Researcher: The target is an ECF-subfamily sigma-70 factor of RNA polymerase from Paenibacillus. The site is a helical surface mixing charged and hydrophobic side chains, and the binder is a nanobody, numbered sequentially along its chain.

Target: MKGTAVPSEKNEMRDASKSLSFGEKTEILKRYEAFSYQIAHYLLQEERAAQSAAEGALLELYRSEEFFRLTAIQKGEYVRKVSMKHALLVRRQADTSRMRA

Starting nanobody: QVQLVESGGGLVQAGGSLTLSCVASGRTFRVPTMGWFRQAPGKEREFVAAISRRLGITNYADSVKGRFTISRDDAKNTVYLQMNSLKPEETAVYYCAAQRRFLGDSDEEDYVYWGQGTQVTVSS

Modeller: All structures and binding changes here are computed, not measured in a lab. Initially, the binder's CDR1 meets target Glu47, Arg48 and Gln51, CDR2 meets Phe22 and Glu55, and CDR3 lies around Glu33.

Researcher: Is R30H/L55H/L103K predicted to out-bind the starting design?

Modeller: No, it falls far short, with no reliable placement on the target. It replaces binder Arg30, salt-bridged to target Glu47, and the leucines against target Glu55 and Leu29. Lost charge pairing and hydrophobic contact could both contribute.

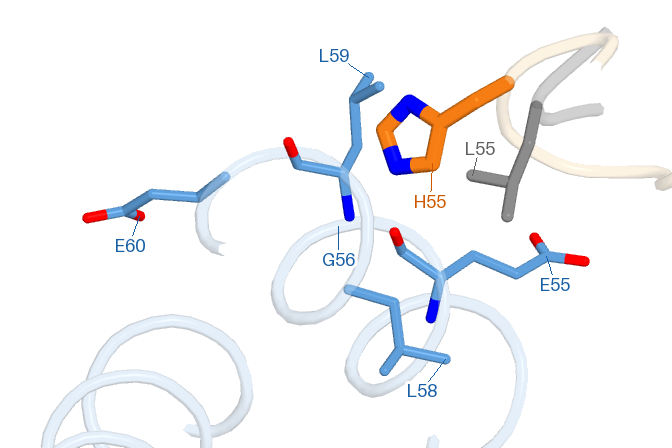
L55H overlaid on the earlier pose near target Glu55, Leu58 and Leu59, with the old side chain gray, the new one orange and target residues blue. In every panel, a dashed line is a polar contact in that particular model; some don't hold up in repeat predictions, and the text doesn't count them.

Researcher: Tell me if R30S/T33A/F102R compromises predicted binding.

Modeller: Yes, severely, and its position is uncertain. Binder Phe102 in CDR3 rested among target Tyr37, Ala54 and Leu58, a setting probably ill-suited to charged arginine. Arg30's bridging charge goes too, while binder Thr33 had no steady contact.

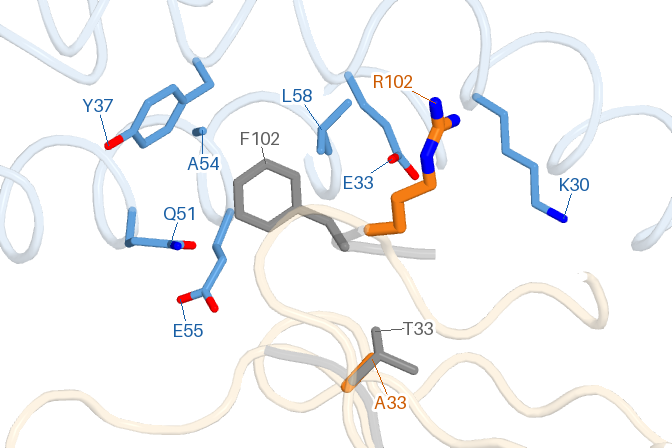
F102R and T33A overlaid on the earlier pose, with target Glu33, Tyr37 and Leu58.

Researcher: Summarise the expected binding consequence of R101T/D105V.

Modeller: Greatly reduced binding, without a trustworthy pose. In CDR3, Arg101 paired with target Glu33 and Asp105 lay against target Lys30. Neutral replacements plausibly spoil that charge match.

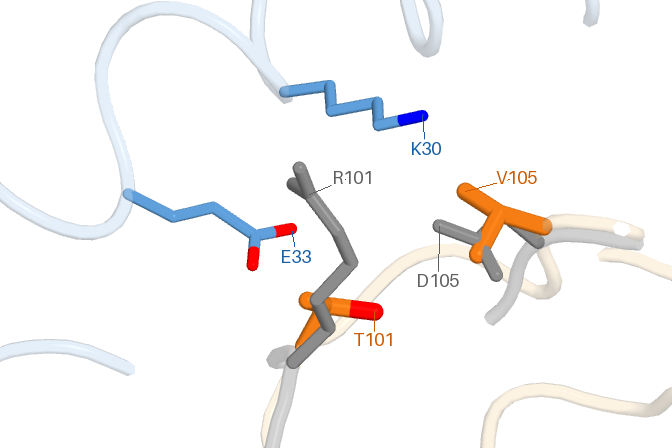
R101T and D105V beside target Lys30 and Glu33.

Researcher: Is R30N/L55F/F102Y a modelled improvement or regression?

Modeller: A large regression, with no dependable pose. Tyrosine adds only a hydroxyl to binder Phe102, but position 55 also grows and Asn30 lacks the charge to pair with target Glu47, so the cause stays open.

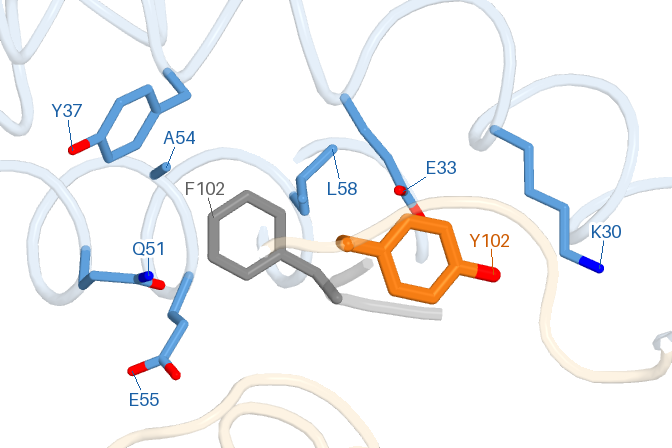
F102Y overlaid on the earlier pose, with target Glu33, Tyr37 and Leu58.

Researcher: Can F29W/N59F beat the starting design in predicted binding?

Modeller: Yes, it can, and it becomes the current lead. Binder Phe29 touched target Glu47 and Arg48, with a backbone hydrogen bond to Gln51. Trp29 instead lies against all of them, perhaps helped by its broader ring. Binder position 59 has no steady contact before or after. In CDR2, Arg53 gains a salt bridge to target Glu55, and Leu55 shifts from Glu55 to Leu58. Neither change can be credited alone.

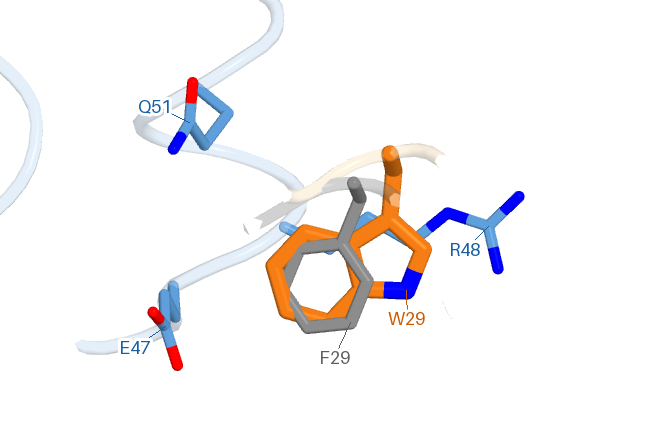
F29W beside target Glu47, Arg48 and Gln51.

Researcher: Tell me whether I57L/R101W/F102L is expected to weaken binding.

Modeller: Yes, greatly. Binder Ile57 reached target Phe22, Thr26 and Tyr62, whereas leucine keeps only Phe22. Trp101 touches target Glu33 without a salt bridge, and Leu102 loses target Gln51 and Ala54. New bridges from binder Arg54 and Asp105 apparently cannot compensate.

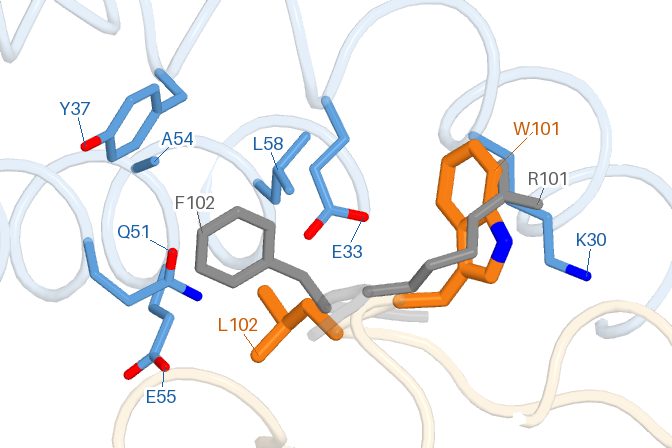
F102L and R101W with target Glu33, Gln51, Ala54 and Leu58.

Researcher: Sum up the predicted effect of R30S/L55S on binding.

Modeller: Much weaker binding, with no settled placement. Serine cannot reproduce binder Arg30's bridge to target Glu47, and it offers less surface than binder Leu55 did to target Leu58 and Leu59. Which matters more is unresolved.

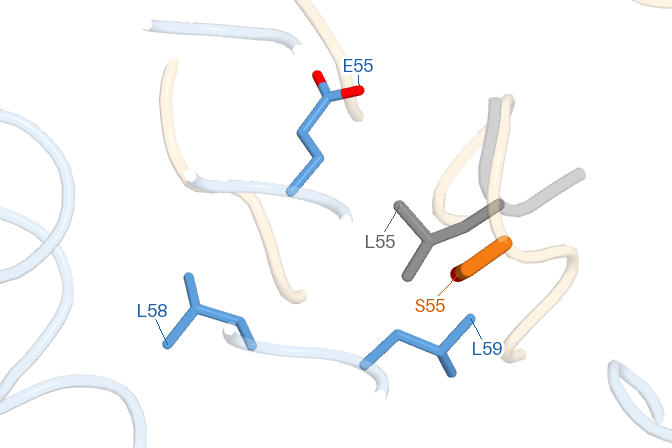
L55S near target Glu55, Leu58 and Leu59.

Researcher: Is T33A/R53W a computed step forward or back from the current lead?

Modeller: A long step back, and the pose is unreliable. Binder Arg53 was bridged to target Glu55, which tryptophan cannot replicate. Binder Thr33 had no steady contact, and neither change is tested separately.

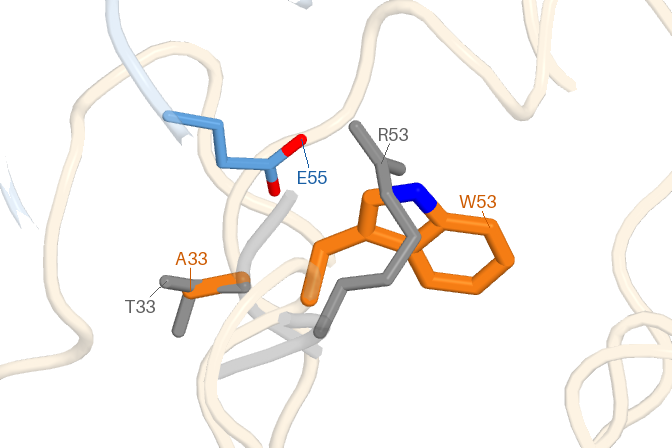
R53W and T33A overlaid on the earlier pose near target Glu55.

Researcher: Is R101S/F102W/G104Y expected to out-bind the current lead?

Modeller: No, it trails badly and has no convincing pose. CDR3 gives up the charge that paired with target Glu33. Bulkier residues replace Phe102 and flexible Gly104, whose backbone bonded to target Lys30, and may crowd the loop.

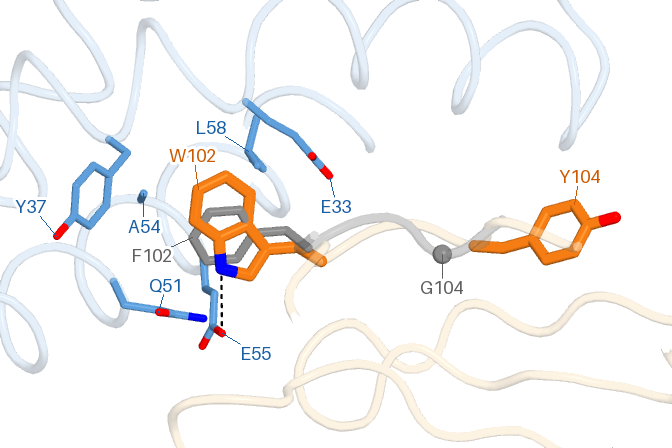
F102W and G104Y with target Glu33, Tyr37 and Leu58.

Researcher: Tell me if R30K/F102L/G104K harms modelled binding.

Modeller: Yes, heavily, leaving its placement uncertain. Binder Lys30 retains the charge that suited target Glu47, but with less reach. Leu102 lacks the ring that lay against target Leu58, and Lys104 might repel target Lys30.

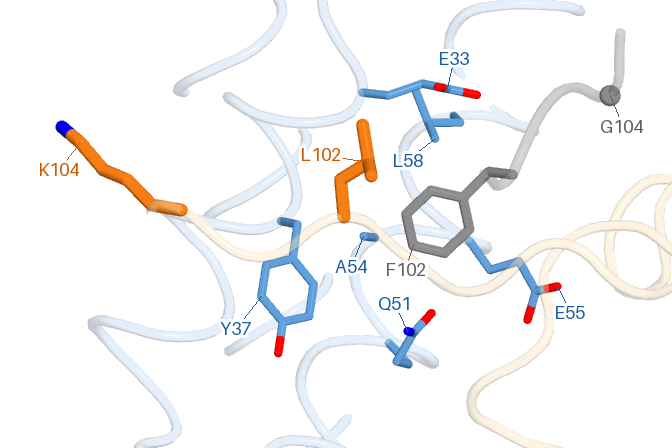
F102L and G104K overlaid on the earlier pose, with target Glu33, Glu55 and Leu58.

Researcher: Summarise what W29F/R101T/L103R does to predicted binding.

Modeller: It reduces it sharply, with no credible pose. The binder's ring at 29 shrinks, and its partner for target Glu33 goes. Arg103 puts positive charge where leucine touched target Leu29 and Lys30, probably a poor match.

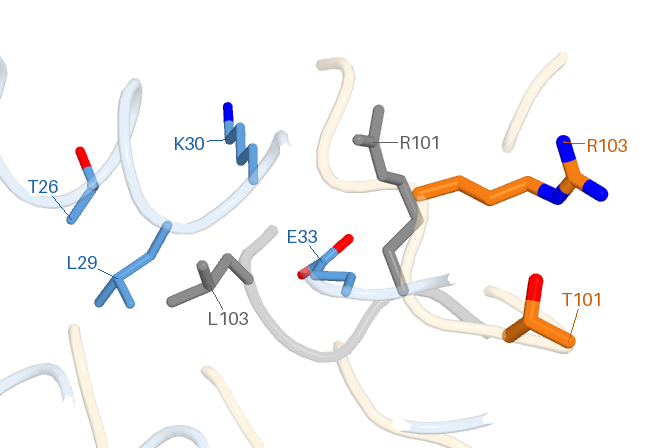
L103R and R101T overlaid on the earlier pose, with target Leu29, Lys30 and Glu33.

Researcher: In predicted binding, is R53W/Q99S/L103I an improvement or a regression?

Modeller: An improvement, and it becomes the current lead. Binder Ile103 keeps leucine's contacts and adds target Thr26, perhaps through its different branching. Neither Trp53 nor Ser99 makes steady contact, but binder Arg54 takes over the bridge to target Glu55, so Arg53 appears dispensable here. Binder Phe59 now meets target Phe22 and Asp105 pairs with target Lys30, while binder Leu55 loosens from the target's leucines.

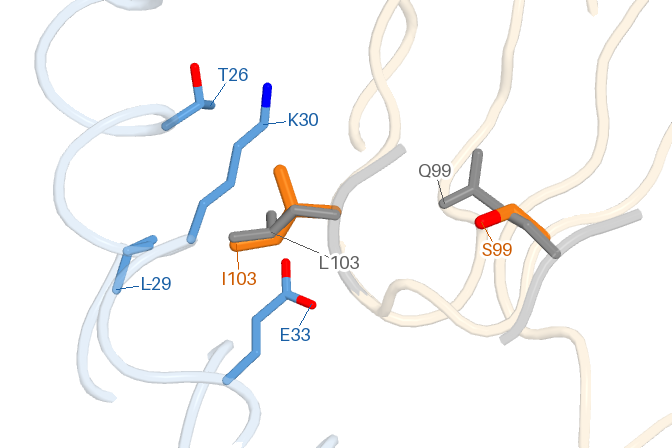
L103I and Q99S with target Thr26, Leu29, Lys30 and Glu33.

Researcher: Can R30I/L55W/R101N bind better than the current lead in the predictions?

Modeller: No, it falls well short. Binder Trp55 contacts target Glu55 and Leu59 more fully than leucine did, but Ile30 only grazes target Gln51 and Asn101 only brushes target Glu33. Losing the arginines' salt bridges is a plausible cause, even though binder Arg27 picks up target Glu47.

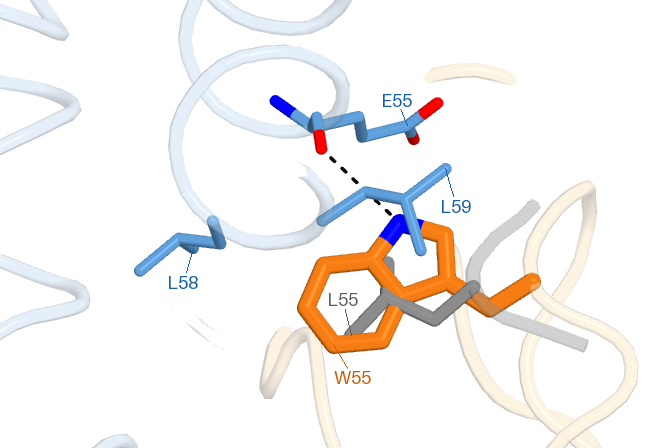
L55W beside target Glu55, Leu58 and Leu59.

Researcher: Tell me if W29F/I103L is predicted to compromise binding.

Modeller: Yes, substantially. Binder Phe29 only skims target Glu47, and Leu103 gives up target Thr26. The bridges from binder Arg30 and Arg54 also disappear. The smaller ring may anchor CDR1 less well, though it is not tested alone.

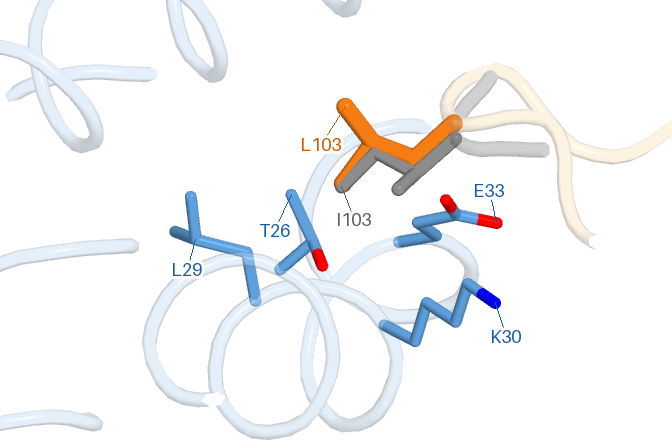
I103L beside target Thr26, Leu29, Lys30 and Glu33.

Researcher: Summarise the modelled binding consequence of T33A/L55S/I103L.

Modeller: Enhanced binding, making this the current lead. Binder Leu103 leaves target Leu29, Lys30 and Glu33 for Phe22 and Tyr62, an aromatic patch that should suit it, and still touches Thr26. Binder Ser55 rests against target Leu59, which leucine only brushed, while Ala33 has no steady contact. Binder Pro32 meets target Glu55, and Arg54 trades its salt bridge for a hydrogen bond to the backbone of target Ser52. Each change appeared in a poorer candidate, so the gain probably depends on the combination and this rearrangement.

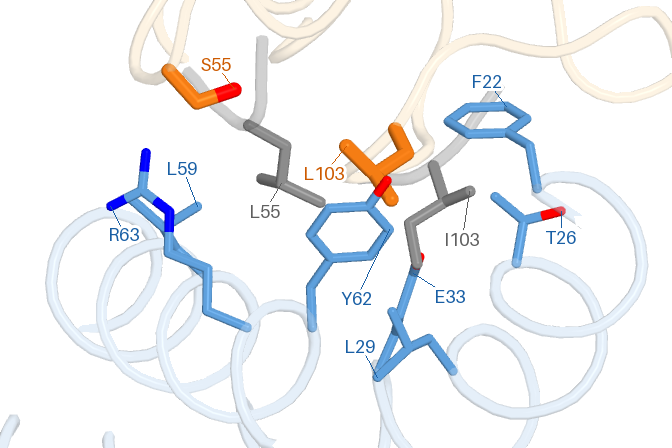
I103L and L55S with target Phe22, Thr26, Leu59 and Tyr62.

Researcher: Is W29F/A33Q a predicted gain or loss against the current lead?

Modeller: A large loss, with no reliable pose. The binder loses the broad ring spanning target Glu47, Arg48 and Gln51. Binder Ala33 had no steady contact, so the contacts don't explain any part glutamine plays.

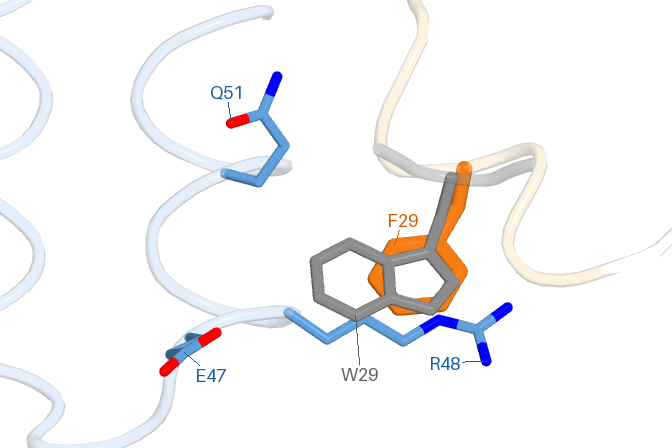
W29F overlaid on the earlier pose near target Glu47, Arg48 and Gln51.

Researcher: Which design comes out best overall?

Modeller: The one carrying F29W/T33A/R53W/L55S/N59F/Q99S, with position 103 back to leucine. It is predicted to bind far better than the start, with a confidently modelled interface.

Final nanobody: QVQLVESGGGLVQAGGSLTLSCVASGRTWRVPAMGWFRQAPGKEREFVAAISWRSGITFYADSVKGRFTISRDDAKNTVYLQMNSLKPEETAVYYCAASRRFLGDSDEEDYVYWGQGTQVTVSS

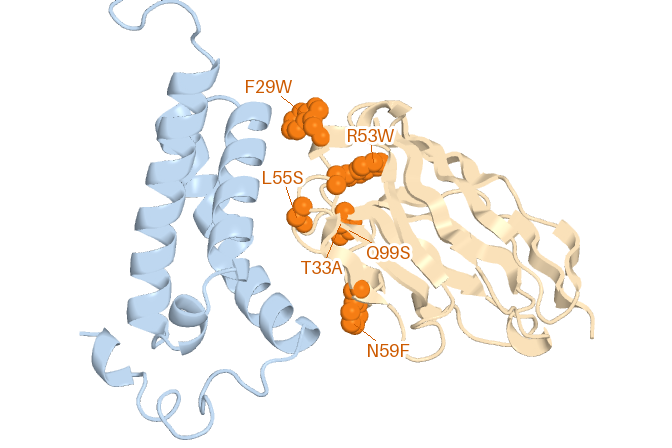
The whole final complex, with the target pale blue, the binder pale orange and side chains that differ from the start as orange spheres.

Researcher: What does this target want from a binder?

Modeller: The predictions favor a broad aromatic at binder position 29 against target Glu47, Arg48 and Gln51, and arginines at 30 and 101 to pair with target Glu47 and Glu33. They favor Phe102 against target Glu55, Leu58 and Leu59, with its backbone bonded to Glu33. Hydrophobic binder residues Ile57, Phe59 and Leu103 cover the target's Phe22 and Tyr62 patch, and a small serine fits at binder position 55.

Binder Asp105, Asp107 and Asp110 pair with target Lys30. The charge match is imperfect, since Asp105 and Asp107 also approach target Glu27, and binder Arg101 sits close to target Lys30.

The predictions argue against replacing binder Arg30, Arg101 or Phe102, shrinking Trp29, or putting positive charge at 103. Every candidate doing so fares far worse, but each carries other changes too, so these preferences remain inferences.